Client: The target is an SseB protein N-terminal domain-containing protein from Comamonadaceae: MSSDILTALESKLQSAQQGQCSAPELFEEMLASQIIVLLDKPIAEDGRWDPTARPLTLNSPNGFAVMALFTMHEKAAPWVQQAPAHVHALFVDFAWIVRGLAPQVGLVINPGDALGLELQPETAQKLAVAARNLPTA

My starting nanobody, numbered sequentially, is: QVQLVESGGGLVQVGGSLRLSCVVSGSISNLYIMGWYRQAPGKRREMVADIINEERTYYAGSVKGRFTISRDNAKKTSYLQMNNVKPEDTGVYYCRLNSVGRYWGQGTQVTVSS

Modelled complex:
């Protein structure tokens, strides 16, 4: 059980909202993080994303679709209640998600939450480039 | 741009009823969660009711059985029916929308008088 301690990514999100963390610092933490995606089909037998499973997607008021991502299960729970077909939670590397993301699709981390962040499709594509150009870790 | 406009606030006698409405304008995601919060003078803002979908509702203990939250998805509207109001129900009532972002209305005053 987690105490009142934020994850490293959540700490960076909070700091960025307070003007105490630069965008590059936040993006570096995101690219090093695992994150929860909610899928409409069971996790594959090998523990991976079933290629036919669709992630929970929302329509941004900014005019594009966004894939919903969550820093922890608590942030995801209300969305599972609203969209019960998407009950299948999977931890995935954020870097993997952005490398595979369609160019017109954005991201939203923790939709509707105080520790939320929307990324425009253009920003997500820049992160995809950064993810591909990182030294192999 | 998403905007929330509350209406229906005002003066109501103890034991009376009042219905608040919150209309959402602008583009909304296919999925969203709505709620009502209130703030009495000198107190912190507190949850009154949440509605995840038309059948999944949650209430603060102080209002359970007296208040009912509902929503009309076609009209992008949430309602708070306040029955058997008490003096402690006095405050500014805020509509809240959780979608891609987190949005608040400007609030509507409810004053319960004896």
């Amino acid at each position: 059980m987690s105490s009142d301690i934020l994850t490293a990514l959540e700490s960076k999100l909070q700091s960025a909202q307070q003007g105490q963390c630069s965008a590059p610092e936040l993006f570096e933490e995101m690219l090093a993080s695992q994150i929860i995606v909610l899928l409409d089909k069971p996790i594959a037998e090998d523990g991976r994303w079933d290629p036919t499973a669709r992630p929970l997607t929302l329509n941004s008021p900014n005019g594009f679709a966004v894939m919903a991502l969550f820093t922890m299960h608590e942030k995801a729970a209300p969305w599972v209640q609203q969209a019960p077909a998407h009950v299948h939670a999977l931890f995935v590397d954020f870097a993997w998600i952005v490398r595979g993301l369609a160019p017109q699709v954005g991201l939203v981390i923790n939709p509707g939450d105080a520790l939320g962040l929307e990324l425009q499709p253009e920003t997500a594509q820049k992160l995809a480039v950064a993810a591909r150009n990182l030294p192999t870790a | 741009q998403v905007q929330l406009v509350e209406s229906g606030g005002g003066l109501v006698q103890v034991g009376g009823s009042l219905r608040l409405s919150c209309v959402v304008s602008g583009s909304i995601s296919n999925l969203y969660i709505m709620g009502w919060y209130r703030q009495a003078p000198g107190k912190r803002r507190e949850m009154v009711a949440d509605i995840i979908n038309e059948e999944r509702t949650y209430y603060a203990g102080s209002v359970k059985g007296r208040f009912t939250i509902s929503r009309d998805n076609a009209k992008k509207t949430s309602y708070l029916q306040m029955n058997n109001v008490k003096p402690e129900d006095t405050g500014v009532y805020y509509c809240r929308l959780n979608s891609v972002g987190r949005y608040w209305g400007q609030g509507t005053q409810v004053t319960v008088s004896s």

What is the site like?

Consultant: It spans a helical stretch of the target, P78 to Q82, and a strand-and-loop surface including L58, N59, S60, P61, V66, V108, G112 and E118. All structures and outcomes here are predictions, not measurements.

Client: What about V100→M? This CDR3 valine touches target L58, P61, V66, V108 and E118, with a backbone hydrogen bond to G112.

Consultant: It ranks lower than the start. The complex has no reliable placement, perhaps because long, flexible methionine fits this largely hydrophobic patch poorly.

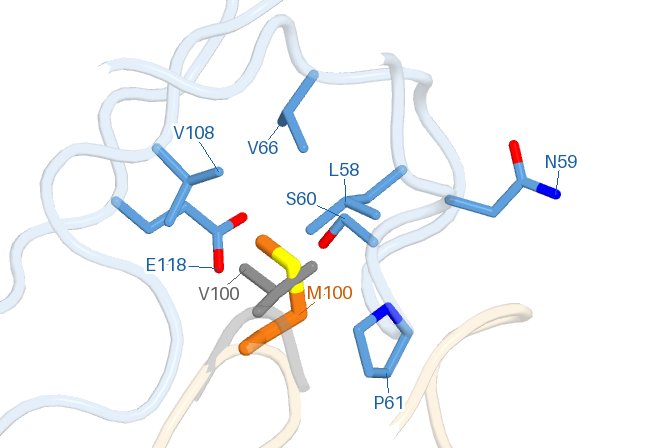
V100→M near target L58, V66 and V108, with the old side chain gray, the new orange and the target blue. These views use one predicted model apiece and draw its polar contacts as dashes; a bond that most other predictions lack is treated as absent in the text.

Client: And I33→L in CDR1, where isoleucine lies against target P78 and W79?

Consultant: That is computed to be unfavorable, and the docking becomes uncertain. Leucine is the same size but branches farther out, so shape probably matters against these rings.

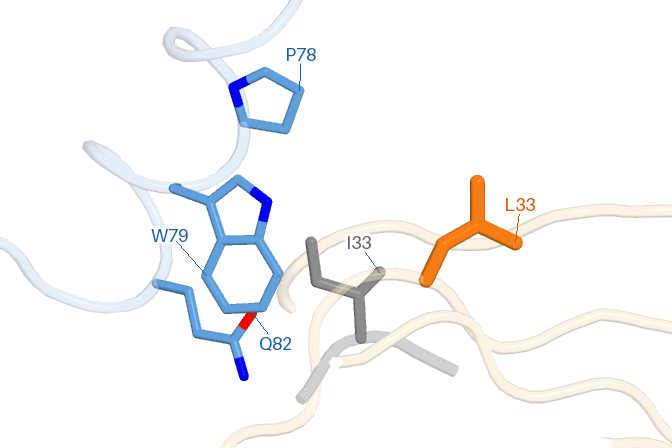
I33→L beside target P78, W79 and Q82.

Client: What if V100→L replaces the valine facing target L58 and V108?

Consultant: The design ranks lower, with no dependable pose. Hydrophobicity alone seems insufficient. Like methionine, leucine lacks valine's branch next to the backbone, at the beta carbon.

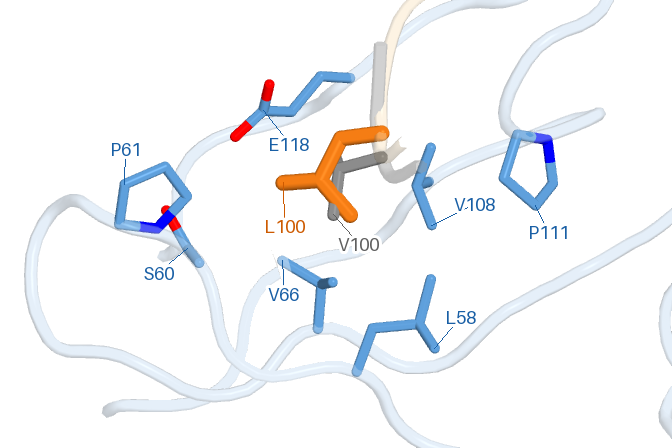
V100→L near target L58, V66 and V108.

Client: How about I52→Y? This CDR2 isoleucine touches target Q81 and Q82, and its backbone hydrogen-bonds to Q82.

Consultant: It ranks far higher and becomes the current lead. Tyrosine reaches target P78 as well as both glutamines, and its broad ring plausibly seats the helix better. Binder N30 and N53 gain hydrogen bonds to the target backbone at N59 and Q82, respectively, and I33 meets Q82. Binder Y32 loses its bond to Q82, and V100 its contact with V66.

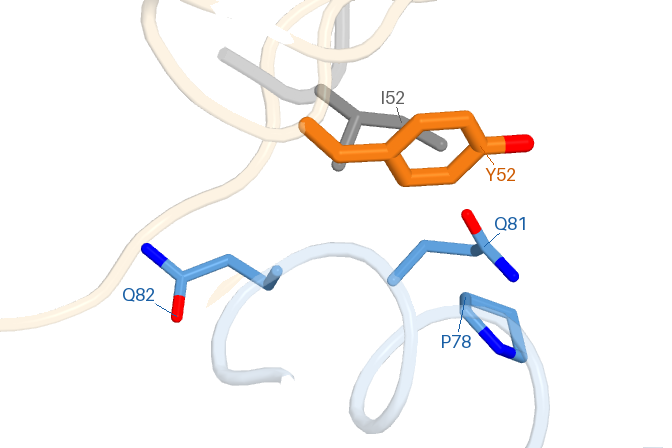
I52→Y beside target P78, Q81 and Q82.

Client: With Y52 in place, what does R56→I do? The CDR2 arginine hydrogen-bonds to target Q81 and rests against it and P84.

Consultant: The substitution is computed to be strongly unfavorable, leaving the binding mode unresolved. Isoleucine likely lacks the reach, and its side chain cannot donate a hydrogen bond.

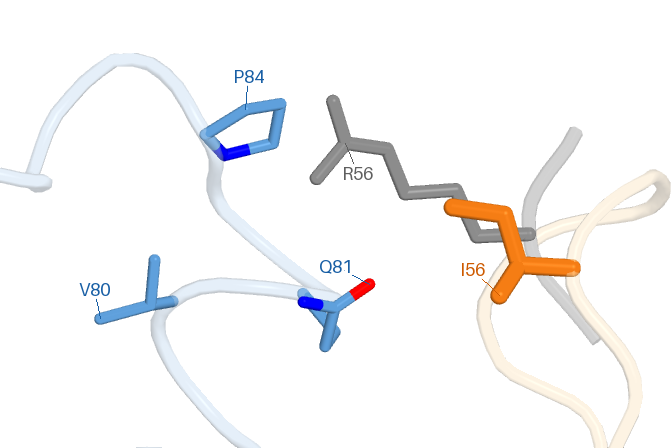
R56→I near target V80, Q81 and P84.

Client: And Y103→H, where the CDR3 tyrosine only grazes target P61?

Consultant: The ranking is essentially unchanged, so the current lead keeps tyrosine. Histidine makes no consistent target contact, suggesting a peripheral position.

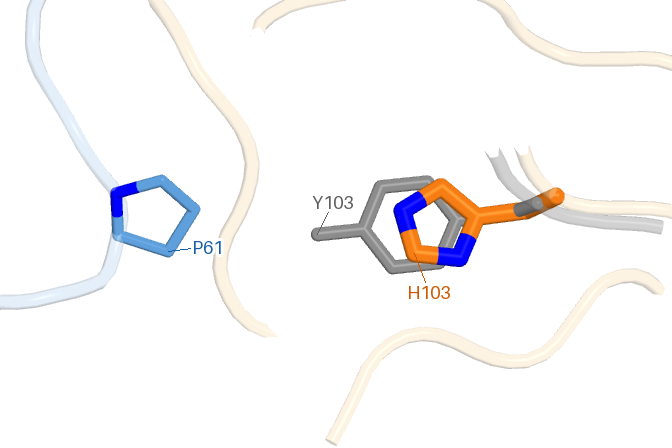
Y103→H near target P61.

Client: What happens with N53→F? This CDR2 asparagine hydrogen-bonds to the target backbone at Q81 and Q82.

Consultant: It ranks far below the current lead, and no convincing complex emerges. Phenylalanine presumably puts bulk where the backbone needs a small polar partner.

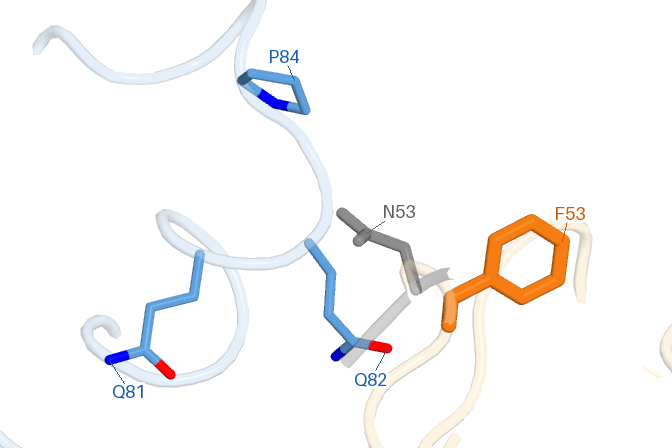
N53→F beside target Q81, Q82 and P84.

Client: How does R102→W fare, given that the CDR3 arginine touches target G112?

Consultant: It is computed to be highly unfavorable. Yet tryptophan touches target G112, D113 and A114 and hydrogen-bonds to the D113 backbone, while binder V100 loses a contact with target S60. Losing a positive charge near acidic D113 might matter, but the contacts don't establish that.

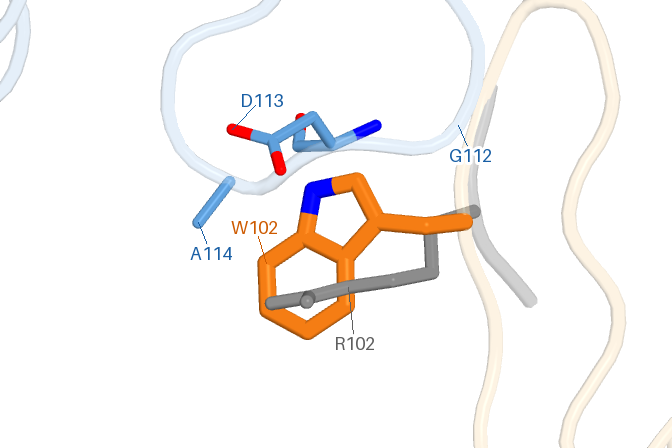
R102→W beside target G112, D113 and A114.

Client: What about N30→W? In CDR1, the asparagine lies against target N59 and hydrogen-bonds to its backbone.

Consultant: That design ranks much lower and has no trustworthy pose. A large indole probably cannot reproduce the amide's close approach to the strand.

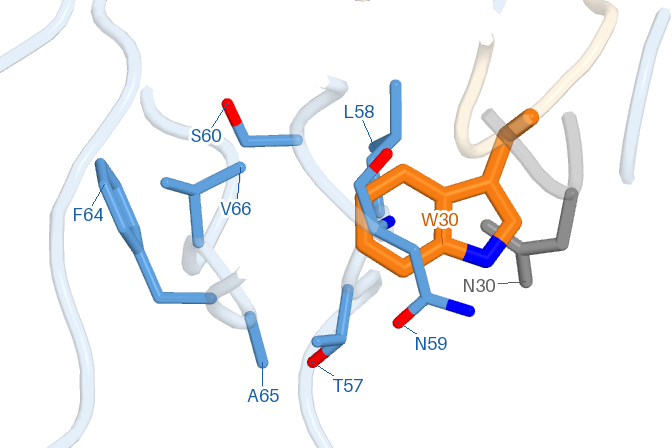
N30→W laid onto the earlier design's pose, near target L58, N59 and S60.

Client: And R102→I, replacing the arginine beside target G112?

Consultant: This ranks far lower too. Isoleucine touches target G112 and D113. Binder Y32 regains its backbone bond to Q82, but R56 loses its bond to Q81. Both replacements remove the charge, which may be their shared weakness.

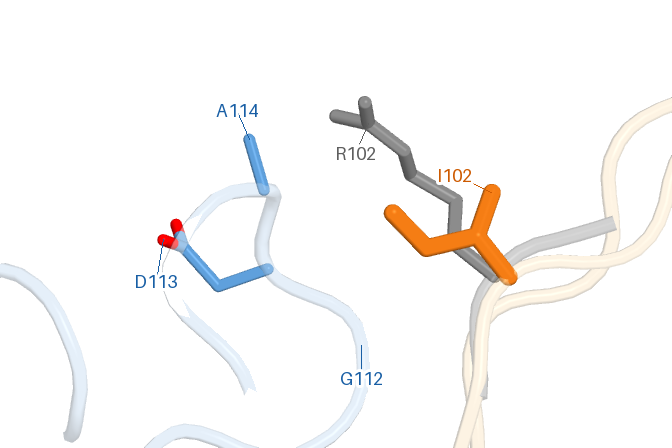
R102→I beside target G112, D113 and A114.

Client: What of S99→Q? This CDR3 serine pairs with target G112, backbone to backbone.

Consultant: It ranks about level and is not carried forward. The bond persists, which likely explains the tolerance, since it needs no particular side chain. New contacts from binder S27 to target P61, and from binder N30 to T57 and L58, bring no clear benefit.

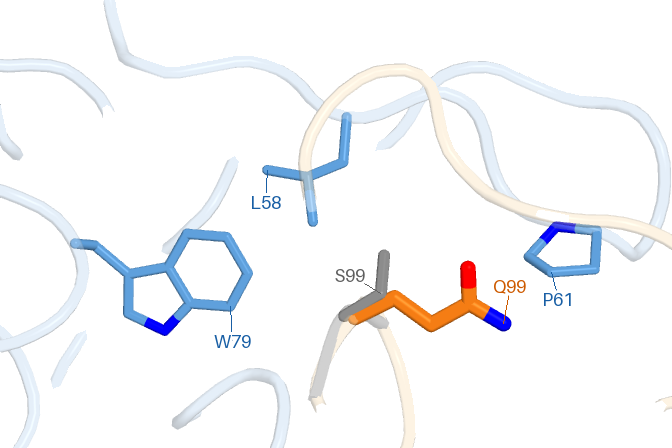
S99→Q with target L58, P61 and W79.

Client: Suppose R56→Y replaces the arginine that meets target Q81 and P84?

Consultant: The change is computed to be very unfavorable, and the docking is unclear. Tyrosine can donate a hydrogen bond, so arginine's flexible reach or charge may be what both replacements lack.

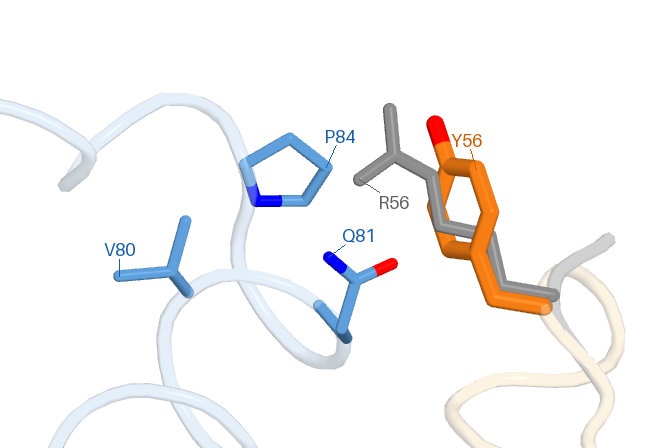
R56→Y laid onto the earlier design's pose, near target V80, Q81 and P84.

Client: And V100→I? In the current lead, valine touches target L58, S60, P61, V108 and E118, with the backbone bond to G112.

Consultant: It is computed to be favorable, so the current lead now carries I52→Y + V100→I. Isoleucine keeps those contacts except P61, while binder S29 loses a hydrogen bond to the target's N59 backbone. The contacts alone don't explain the gain. Isoleucine may fill the patch better while preserving the beta branch that methionine and leucine lack, although those were assessed without Y52.

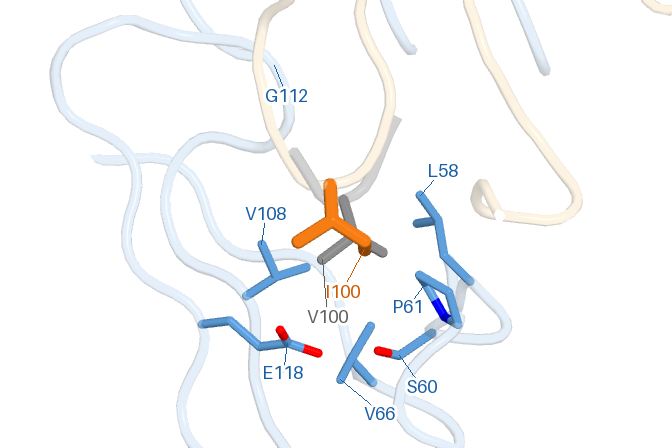
V100→I near target L58, S60, V108, G112 and E118.

Client: What does I100→D do, where isoleucine meets target L58, S60, V108 and E118 and bonds to G112?

Consultant: It ranks far lower, without a settled placement. Burying a carboxylate among hydrophobic residues and near acidic E118 is probably costly.

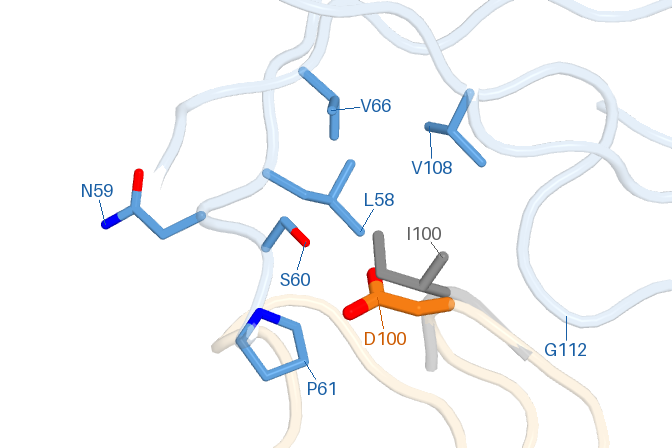
I100→D laid onto the earlier design's pose, near target L58, V66 and V108.

Client: And Y52→I? Here tyrosine covers target P78, Q81 and Q82, with a backbone hydrogen bond to Q82.

Consultant: The reversal is computed to be strongly unfavorable, and the pose becomes uncertain. The ring appears important even with I100 present.

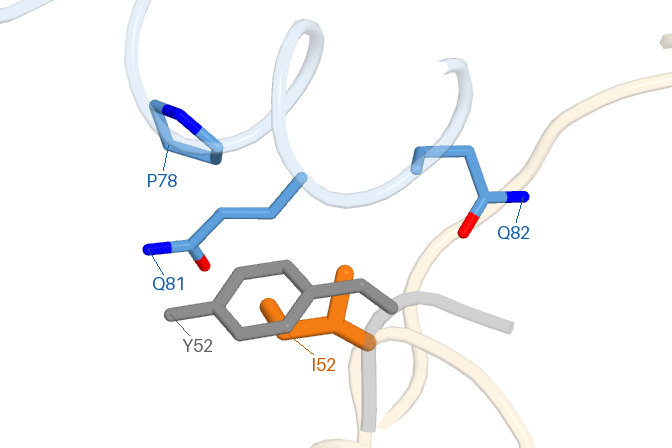
Y52→I beside target P78, Q81 and Q82.

Client: Which design is best overall?

Consultant: I52→Y + V100→I, which ranks far above the start and has a confidently predicted interface: QVQLVESGGGLVQVGGSLRLSCVVSGSISNLYIMGWYRQAPGKRREMVADIYNEERTYYAGSVKGRFTISRDNAKKTSYLQMNNVKPEDTGVYYCRLNSIGRYWGQGTQVTVSS

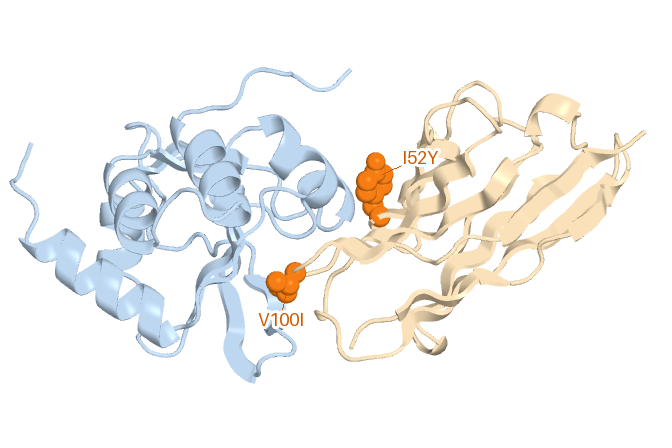
The whole final complex, with the target pale blue, the binder pale orange and side chains differing from the start as orange spheres.

Client: So what does this target want?

Consultant: At the target's helix, the predictions favor tyrosine at binder position 52, against P78, Q81 and Q82, and isoleucine at 33, against P78 and W79. They favor a beta-branched hydrophobe at 100, preferably isoleucine, facing target L58 and V108, with the backbones of binder 99 and 100 bonding to G112.

Around these, they favor small hydrogen-bonding asparagines at binder 30 and 53 and long, charged arginines at 56 and 102. Positions 99 and 103 each tolerate the substitution examined. The predictions argue against bulky rings replacing those asparagines or arginines, isoleucine at 56 or 102, leucine at 33, and methionine, leucine or aspartate at 100.